Substitutions in a minibinder against an almond UDP-glycosyltransferase

The target was a UDP-glycosyltransferase superfamily protein from Prunus dulcis.

Target sequence: MDSTRELEPPPTSVCHVVSLPYPGRGHINPMMNLCKLLSSKKPDILITFVVTEEWHGFMGSDQKPHNIRFATVPNLIPSELVRANDILGFVEAVNTKLEAPVEQLLDRLEQPVSAIVADLDVVWATRVASRRNIPVASLWPMSPSVISGACIIT

Starting binder: MTAEERADEFNSLVFDVAIELLLLEDDDEPSSTILFVFDGPTTTYLIIIIRENDGKGKRIHIYIIRRRNN

A model of the two together, with the target as the first chain:
Amino acid sequence: MDSTRELEPPPTSVCHVVSLPYPGRGHINPMMNLCKLLSSKKPDILITFVVTEEWHGFMGSDQKPHNIRFATVPNLIPSELVRANDILGFVEAVNTKLEAPVEQLLDRLEQPVSAIVADLDVVWATRVASRRNIPVASLWPMSPSVISGACIIT
Amino acid sequence: MTAEERADEFNSLVFDVAIELLLLEDDDEPSSTILFVFDGPTTTYLIIIIRENDGKGKRIHIYIIRRRNN
């Protein structure tokens, strides 16, 4: 079917979500917990949870739903094991070194990406989503004291 | 379906999940919060969802700040 397939738009419903957690302790698990609930509410969804090779190794035996899969990017940022020694350097590396590998990973996925859910501190995720014309939700599951301060200021 | 309609569908799904995540947290936790930003082509939403357990029961508070892009 030649011409009708060219005119048919891609599926518009949410069926493949890419998850972009911040690659640090305290950020990975909240994002995975959100993805597990998303999986249970929409069992026909595919979730691709993107982690560094290091974090994939840390998480290797954890149980997860069948519709959540890992995908990895190279270890191009400093190790979690030394992040506390240079927090600013770690942040700079995440901001400057992970966007391109994630873009390349997304280009290789066989299933079209419907949406991105990302940690708010993964600041380039909005650019990735914008280039692909897909929605992005950026989440920050942080302490109440930080949120209370934000509400007062606004 | 427009980009705005796709964003709205996704935002509703994530919002429902975020509410459920907060409701599943330990009853002993005095408060829990999720902050998220939805970026659509024309509109950005800042959404703050707070569960509080203040001795009178659990309450969910939702604050939505909306900004039109250009």

Nothing was measured in a lab: the structures were predicted, and each outcome was a model's judgment of the interface.

1. Computed scoring placed L13→R + F36→Y below the parent, here the starting design. Binder L13, on the helix, had rested against target L38, and binder F36, on the first strand, against target L139. The variant could not be placed reliably on the target. Adding a charge and a hydroxyl beside leucines may have been costly, but neither substitution could be blamed alone.

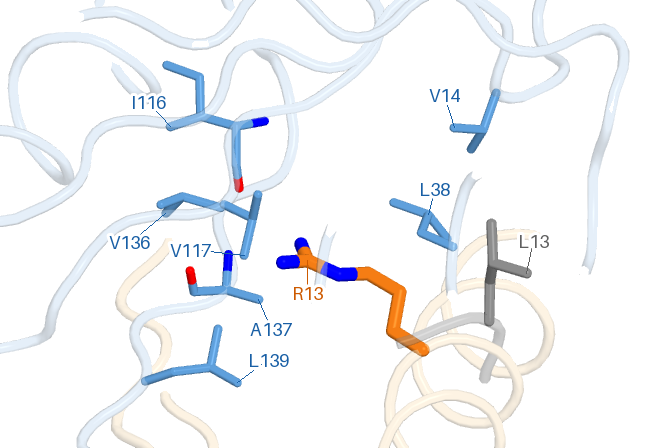
L13→R laid onto the parent's pose, with the old side chain in gray, the new one in orange and target residues, including V14, L38 and L139, in blue. Only one of the repeated predictions is pictured each time, with dashes for its possible hydrogen bonds; a bond that most other predictions lack is treated as absent in the text.

2. The binder with L21→Q was predicted to be a hit comparable to the parent. The leucine had touched target L37 from the binder's helix, and glutamine reached both target L34 and L37. Its methylene groups probably replaced enough of the leucine's packing. The parent was kept.

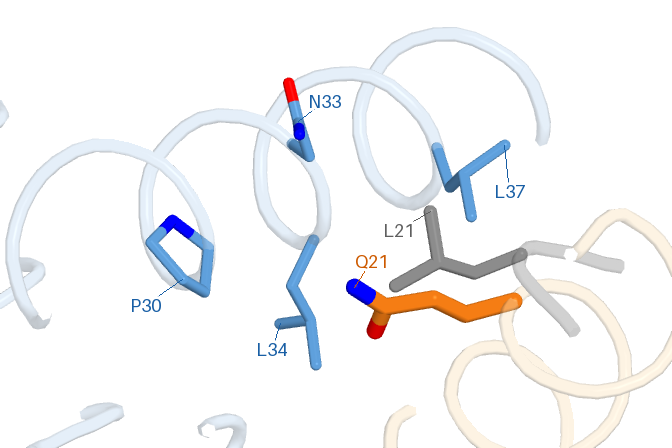
L21→Q beside target P30, N33, L34 and L37.

3. For V37→I, the prediction was an improvement, and this variant became the parent. The strand residue kept its backbone hydrogen bond to target S138 but lost contact with target L120. Elsewhere, binder D16 met target K41 and binder I34 met target M142. Both valine and isoleucine suit a strand, and the local contacts did not explain the gain.

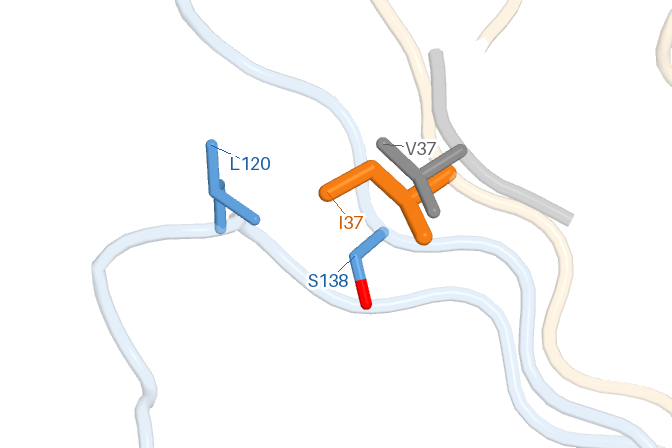
V37→I with target L120 and S138.

4. Modelling ranked V17→A above the parent, and it was carried forward. Valine had lain against L37 and L38 on the target's helix. With alanine, the binder shifted and this position also reached target K41, while binder V14, E20 and L21 gained contacts with target L139, K41 and N33, respectively. The smaller side chain probably let the two helices settle closer together.

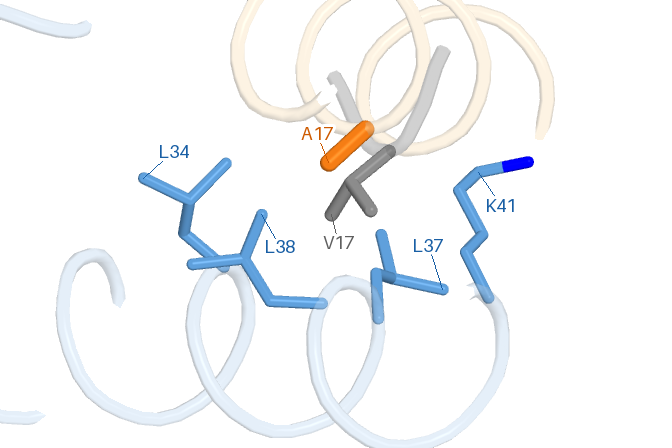
V17→A facing target L34, L37, L38 and K41.

5. With L13→M + E25→Y, the binder was a far weaker predicted hit than the parent. Methionine kept the leucine's contacts with target L38 and K42 and added target V14, while binder loop position 25 only grazed the target before and after. Binder A17, however, lost target L37 and K41. The helix may have been unseated, though which substitution was responsible remained unclear.

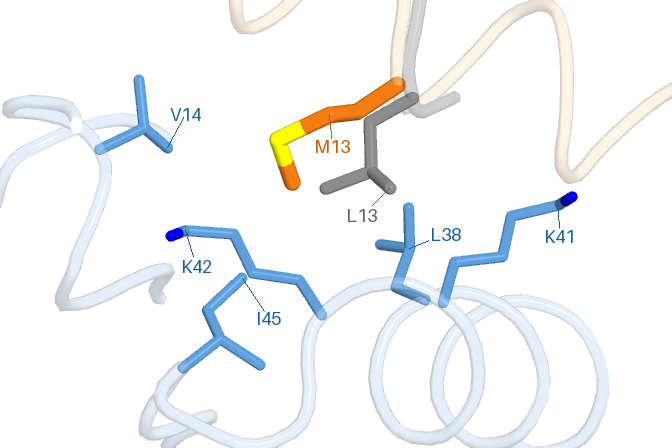
L13→M among target V14, L38, K41, K42 and I45.

6. The computed verdict on F36→I + D39→I was an improvement, and both entered the parent. Binder position 36 still lay against target L139. Binder position 39 kept its packing and backbone hydrogen bond with target V136 and added target T126. Isoleucine favors strands and offers more nonpolar surface than aspartate, which may have helped, although the credit belonged to the pair.

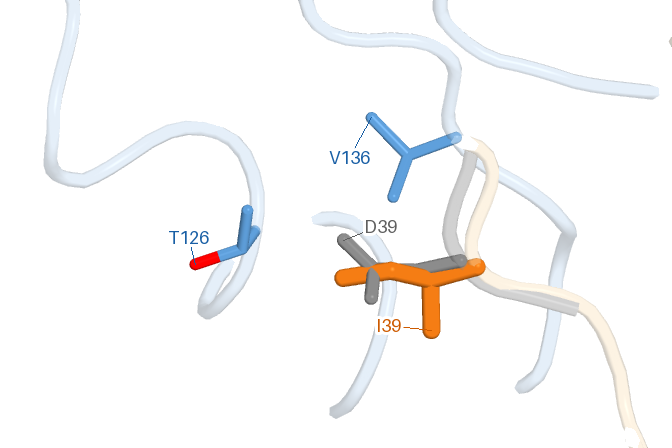
D39→I next to target T126 and V136.

7. Scoring of the modelled complex put E9→N + A17→F far below the parent. Binder E9 had formed a salt bridge with target K42 and a hydrogen bond to the backbone of target V14, and binder A17 had nestled against target L37, L38 and K41. No dependable arrangement emerged for the variant. The lost charge, a ring crowded between the helices, or both could have been responsible.

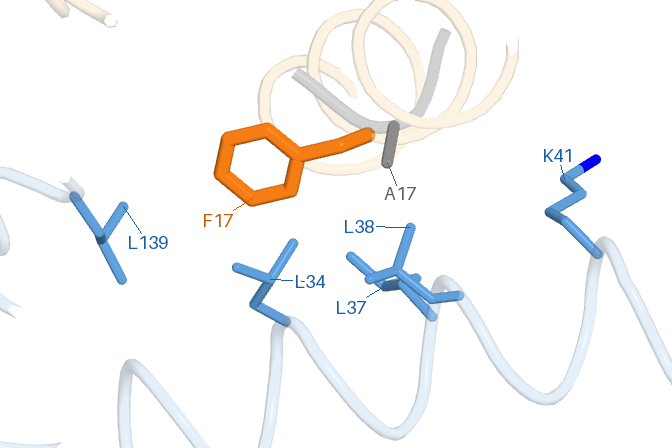
A17→F with target L34, L37, L38, K41 and L139.

8. The binder carrying I34→V + F38→A was expected to bind about as well as the parent, which stayed in place. On the binder's strand, position 34 went from a glancing touch to packing against target P141, while position 38 gave up most of its contact with target A137. A gain and a loss may have cancelled, or both may have been small.

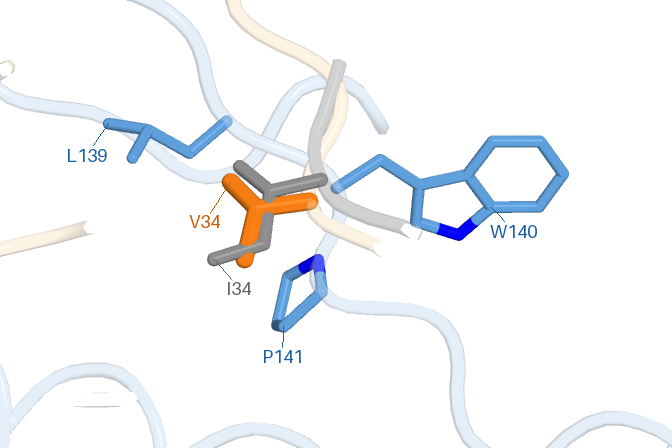
I34→V near target L139, W140 and P141.

9. L35→D amounted to a neutral change in the prediction and was not kept. This strand position held its backbone hydrogen bond to target W140, although a few contacts elsewhere were lost, including a backbone bond between binder T33 and target M142. Working mainly through the backbone probably made the position tolerant of a charge.

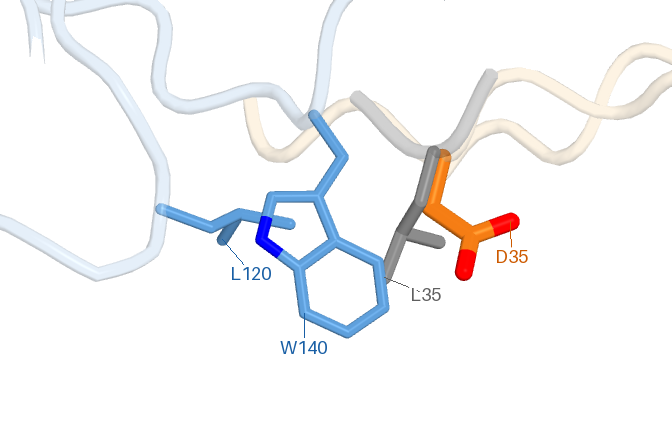
L35→D alongside target L120 and W140.

10. The prediction placed A17→S + L21→F level with the parent, so neither was adopted. Serine, nearly as small as alanine, retained target L37, L38 and K41. Phenylalanine added target P30 and L34 to the leucine's contacts with target N33 and L37, yet the broader footprint brought the pair no net benefit.

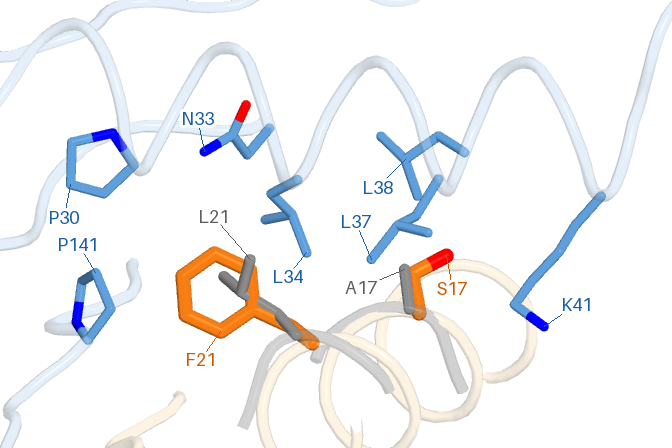
A17→S + L21→F against target residues including P30, N33, L34, L37, L38 and K41.

11. The binder with A17→L was modelled as a far weaker hit than the parent. Alanine had fitted against target L37, L38 and K41, whereas with leucine the model found no convincing way to seat the binder. This lone substitution suggested that there was too little room between the helices for a large side chain, even a nonpolar one.

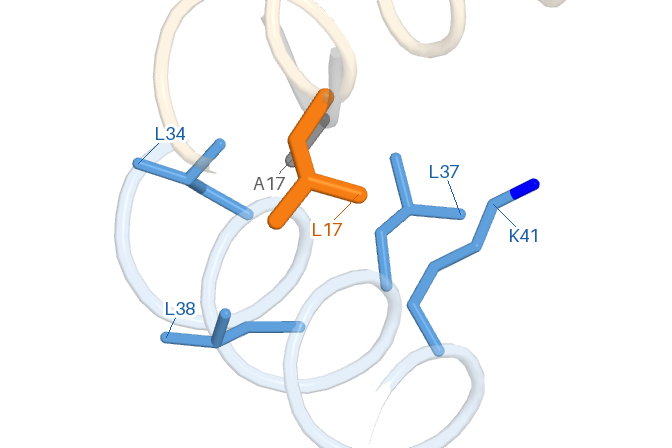
A17→L with target L34, L37, L38 and K41.

12. For N11→L + E25→A, the computed result was an improvement, and the pair joined the parent. Binder helix position 11 had no consistent target contact in either form. In the binder's loop, E25 had leaned on target P144, while alanine only brushed target C151. Binder F38 gained target P135. Direct contacts explained little here, though leucine's greater preference for helices may have contributed.

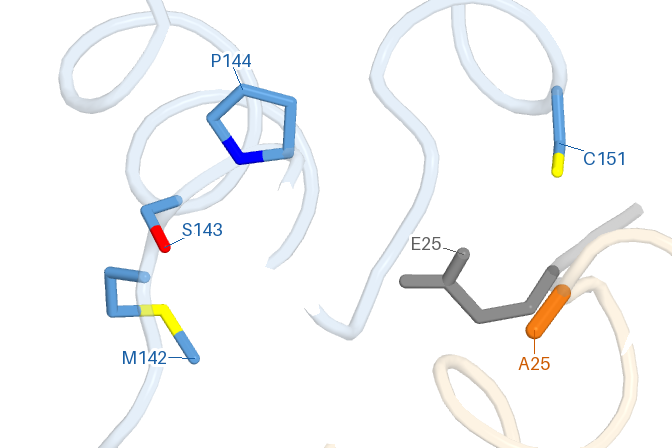
E25→A near target M142, S143, P144 and C151.

13. Computed scoring of L21→Q, now in this later parent, left the two level. Glutamine kept target L34, let go of target L37 and formed a hydrogen bond to the backbone of target P30. The polar bond may simply have offset the lost packing, and leucine stayed.

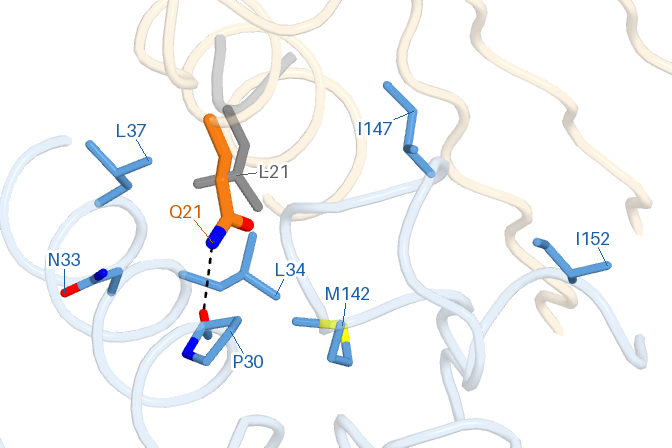
L21→Q among target residues including P30, N33, L34 and L37.

14. With E20→N + I36→A, the binder was expected to be a far weaker hit than the parent. Binder position 20 still touched target L37 but lost its salt bridge to target K41. Binder A36 still touched target L139, although binder V14 no longer did. Either the missing charge pair or thinner packing around target L139 could have outweighed the contacts gained elsewhere.

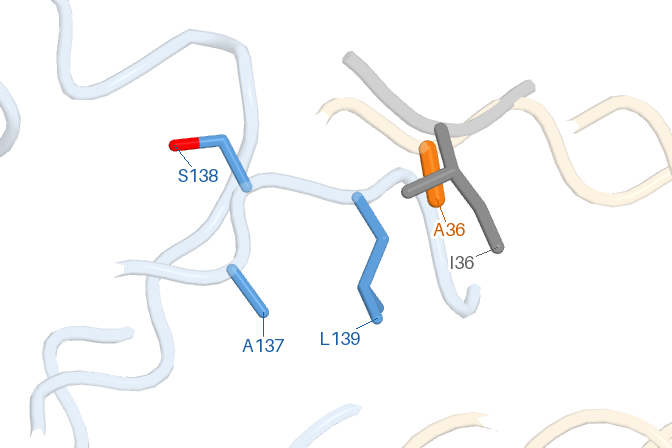
I36→A beside target A137, S138 and L139.

15. F38→L was, in summary, a predicted setback. From the binder's strand, the ring had spanned target P135 and A137, but leucine reached only the latter. Binder F10 also lost target I116 and V117, while binder L13 gained target L38 and K41. Because alanine at binder position 38 had been tolerated alongside I34→V, the trouble may have been leucine's shape more than the absence of a ring.

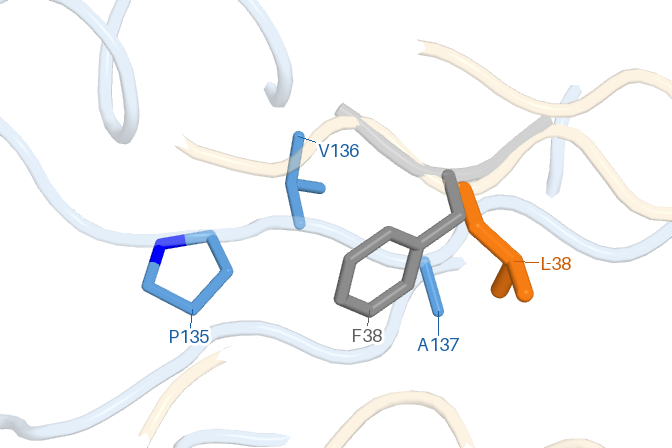
F38→L next to target P135, V136 and A137.

16. Modelling put I37→A level with the parent, which was retained. Alanine lost the packing against target L120 that isoleucine had shown in this parent, but preserved the backbone hydrogen bond to target S138. That bond had survived with every side chain tried here, and size alone could not account for the earlier gain over valine.

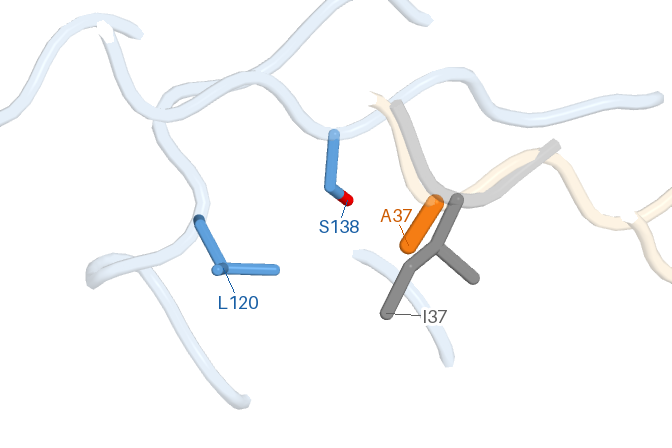
I37→A with target L120 and S138.

The best design overall carried N11→L + V17→A + E25→A + F36→I + V37→I + D39→I. It was predicted to be far better than the starting binder, with a confidently modelled interface.

Final binder: MTAEERADEFLSLVFDAAIELLLLADDDEPSSTILIIFIGPTTTYLIIIIRENDGKGKRIHIYIIRRRNN

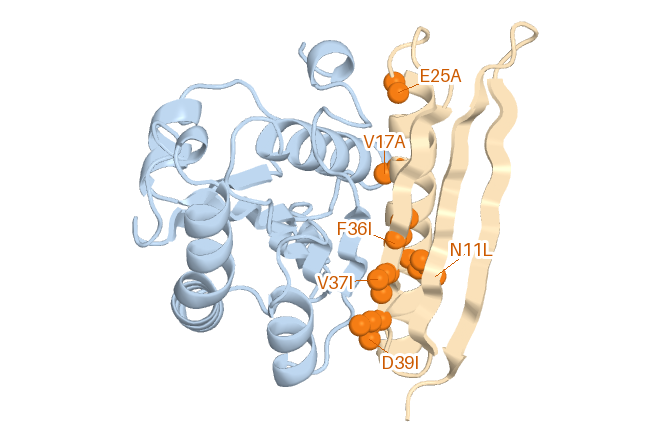
The whole final complex, with the target in pale blue, the binder in pale orange and side chains that differ from the start as orange spheres.

The predictions favored a binder that held this target with both a strand and a helix. On the strand, binder positions 35, 37 and 39 made backbone hydrogen bonds to target W140, S138 and V136, respectively, and the first two tolerated quite different side chains. Isoleucines at binder positions 36 and 39 were favored as a pair, the first against target L139 and the second against target T126 and V136. At binder position 38, over target P135 and A137, phenylalanine was preferred to leucine.

On the helix, binder F10 filled a nonpolar patch that included target V17, I116 and P135, and binder V14 covered target A137 and L139, though neither binder residue was varied. Binder position 21 accepted leucine or glutamine. Variants that replaced binder L13, or removed the acids E9 or E20 that paired with target K42 and K41, all fared worse, although each carried a second substitution. The clearest predicted preference was for a small side chain such as alanine at binder position 17, facing target L38 and K41, where bulk was the thing to avoid.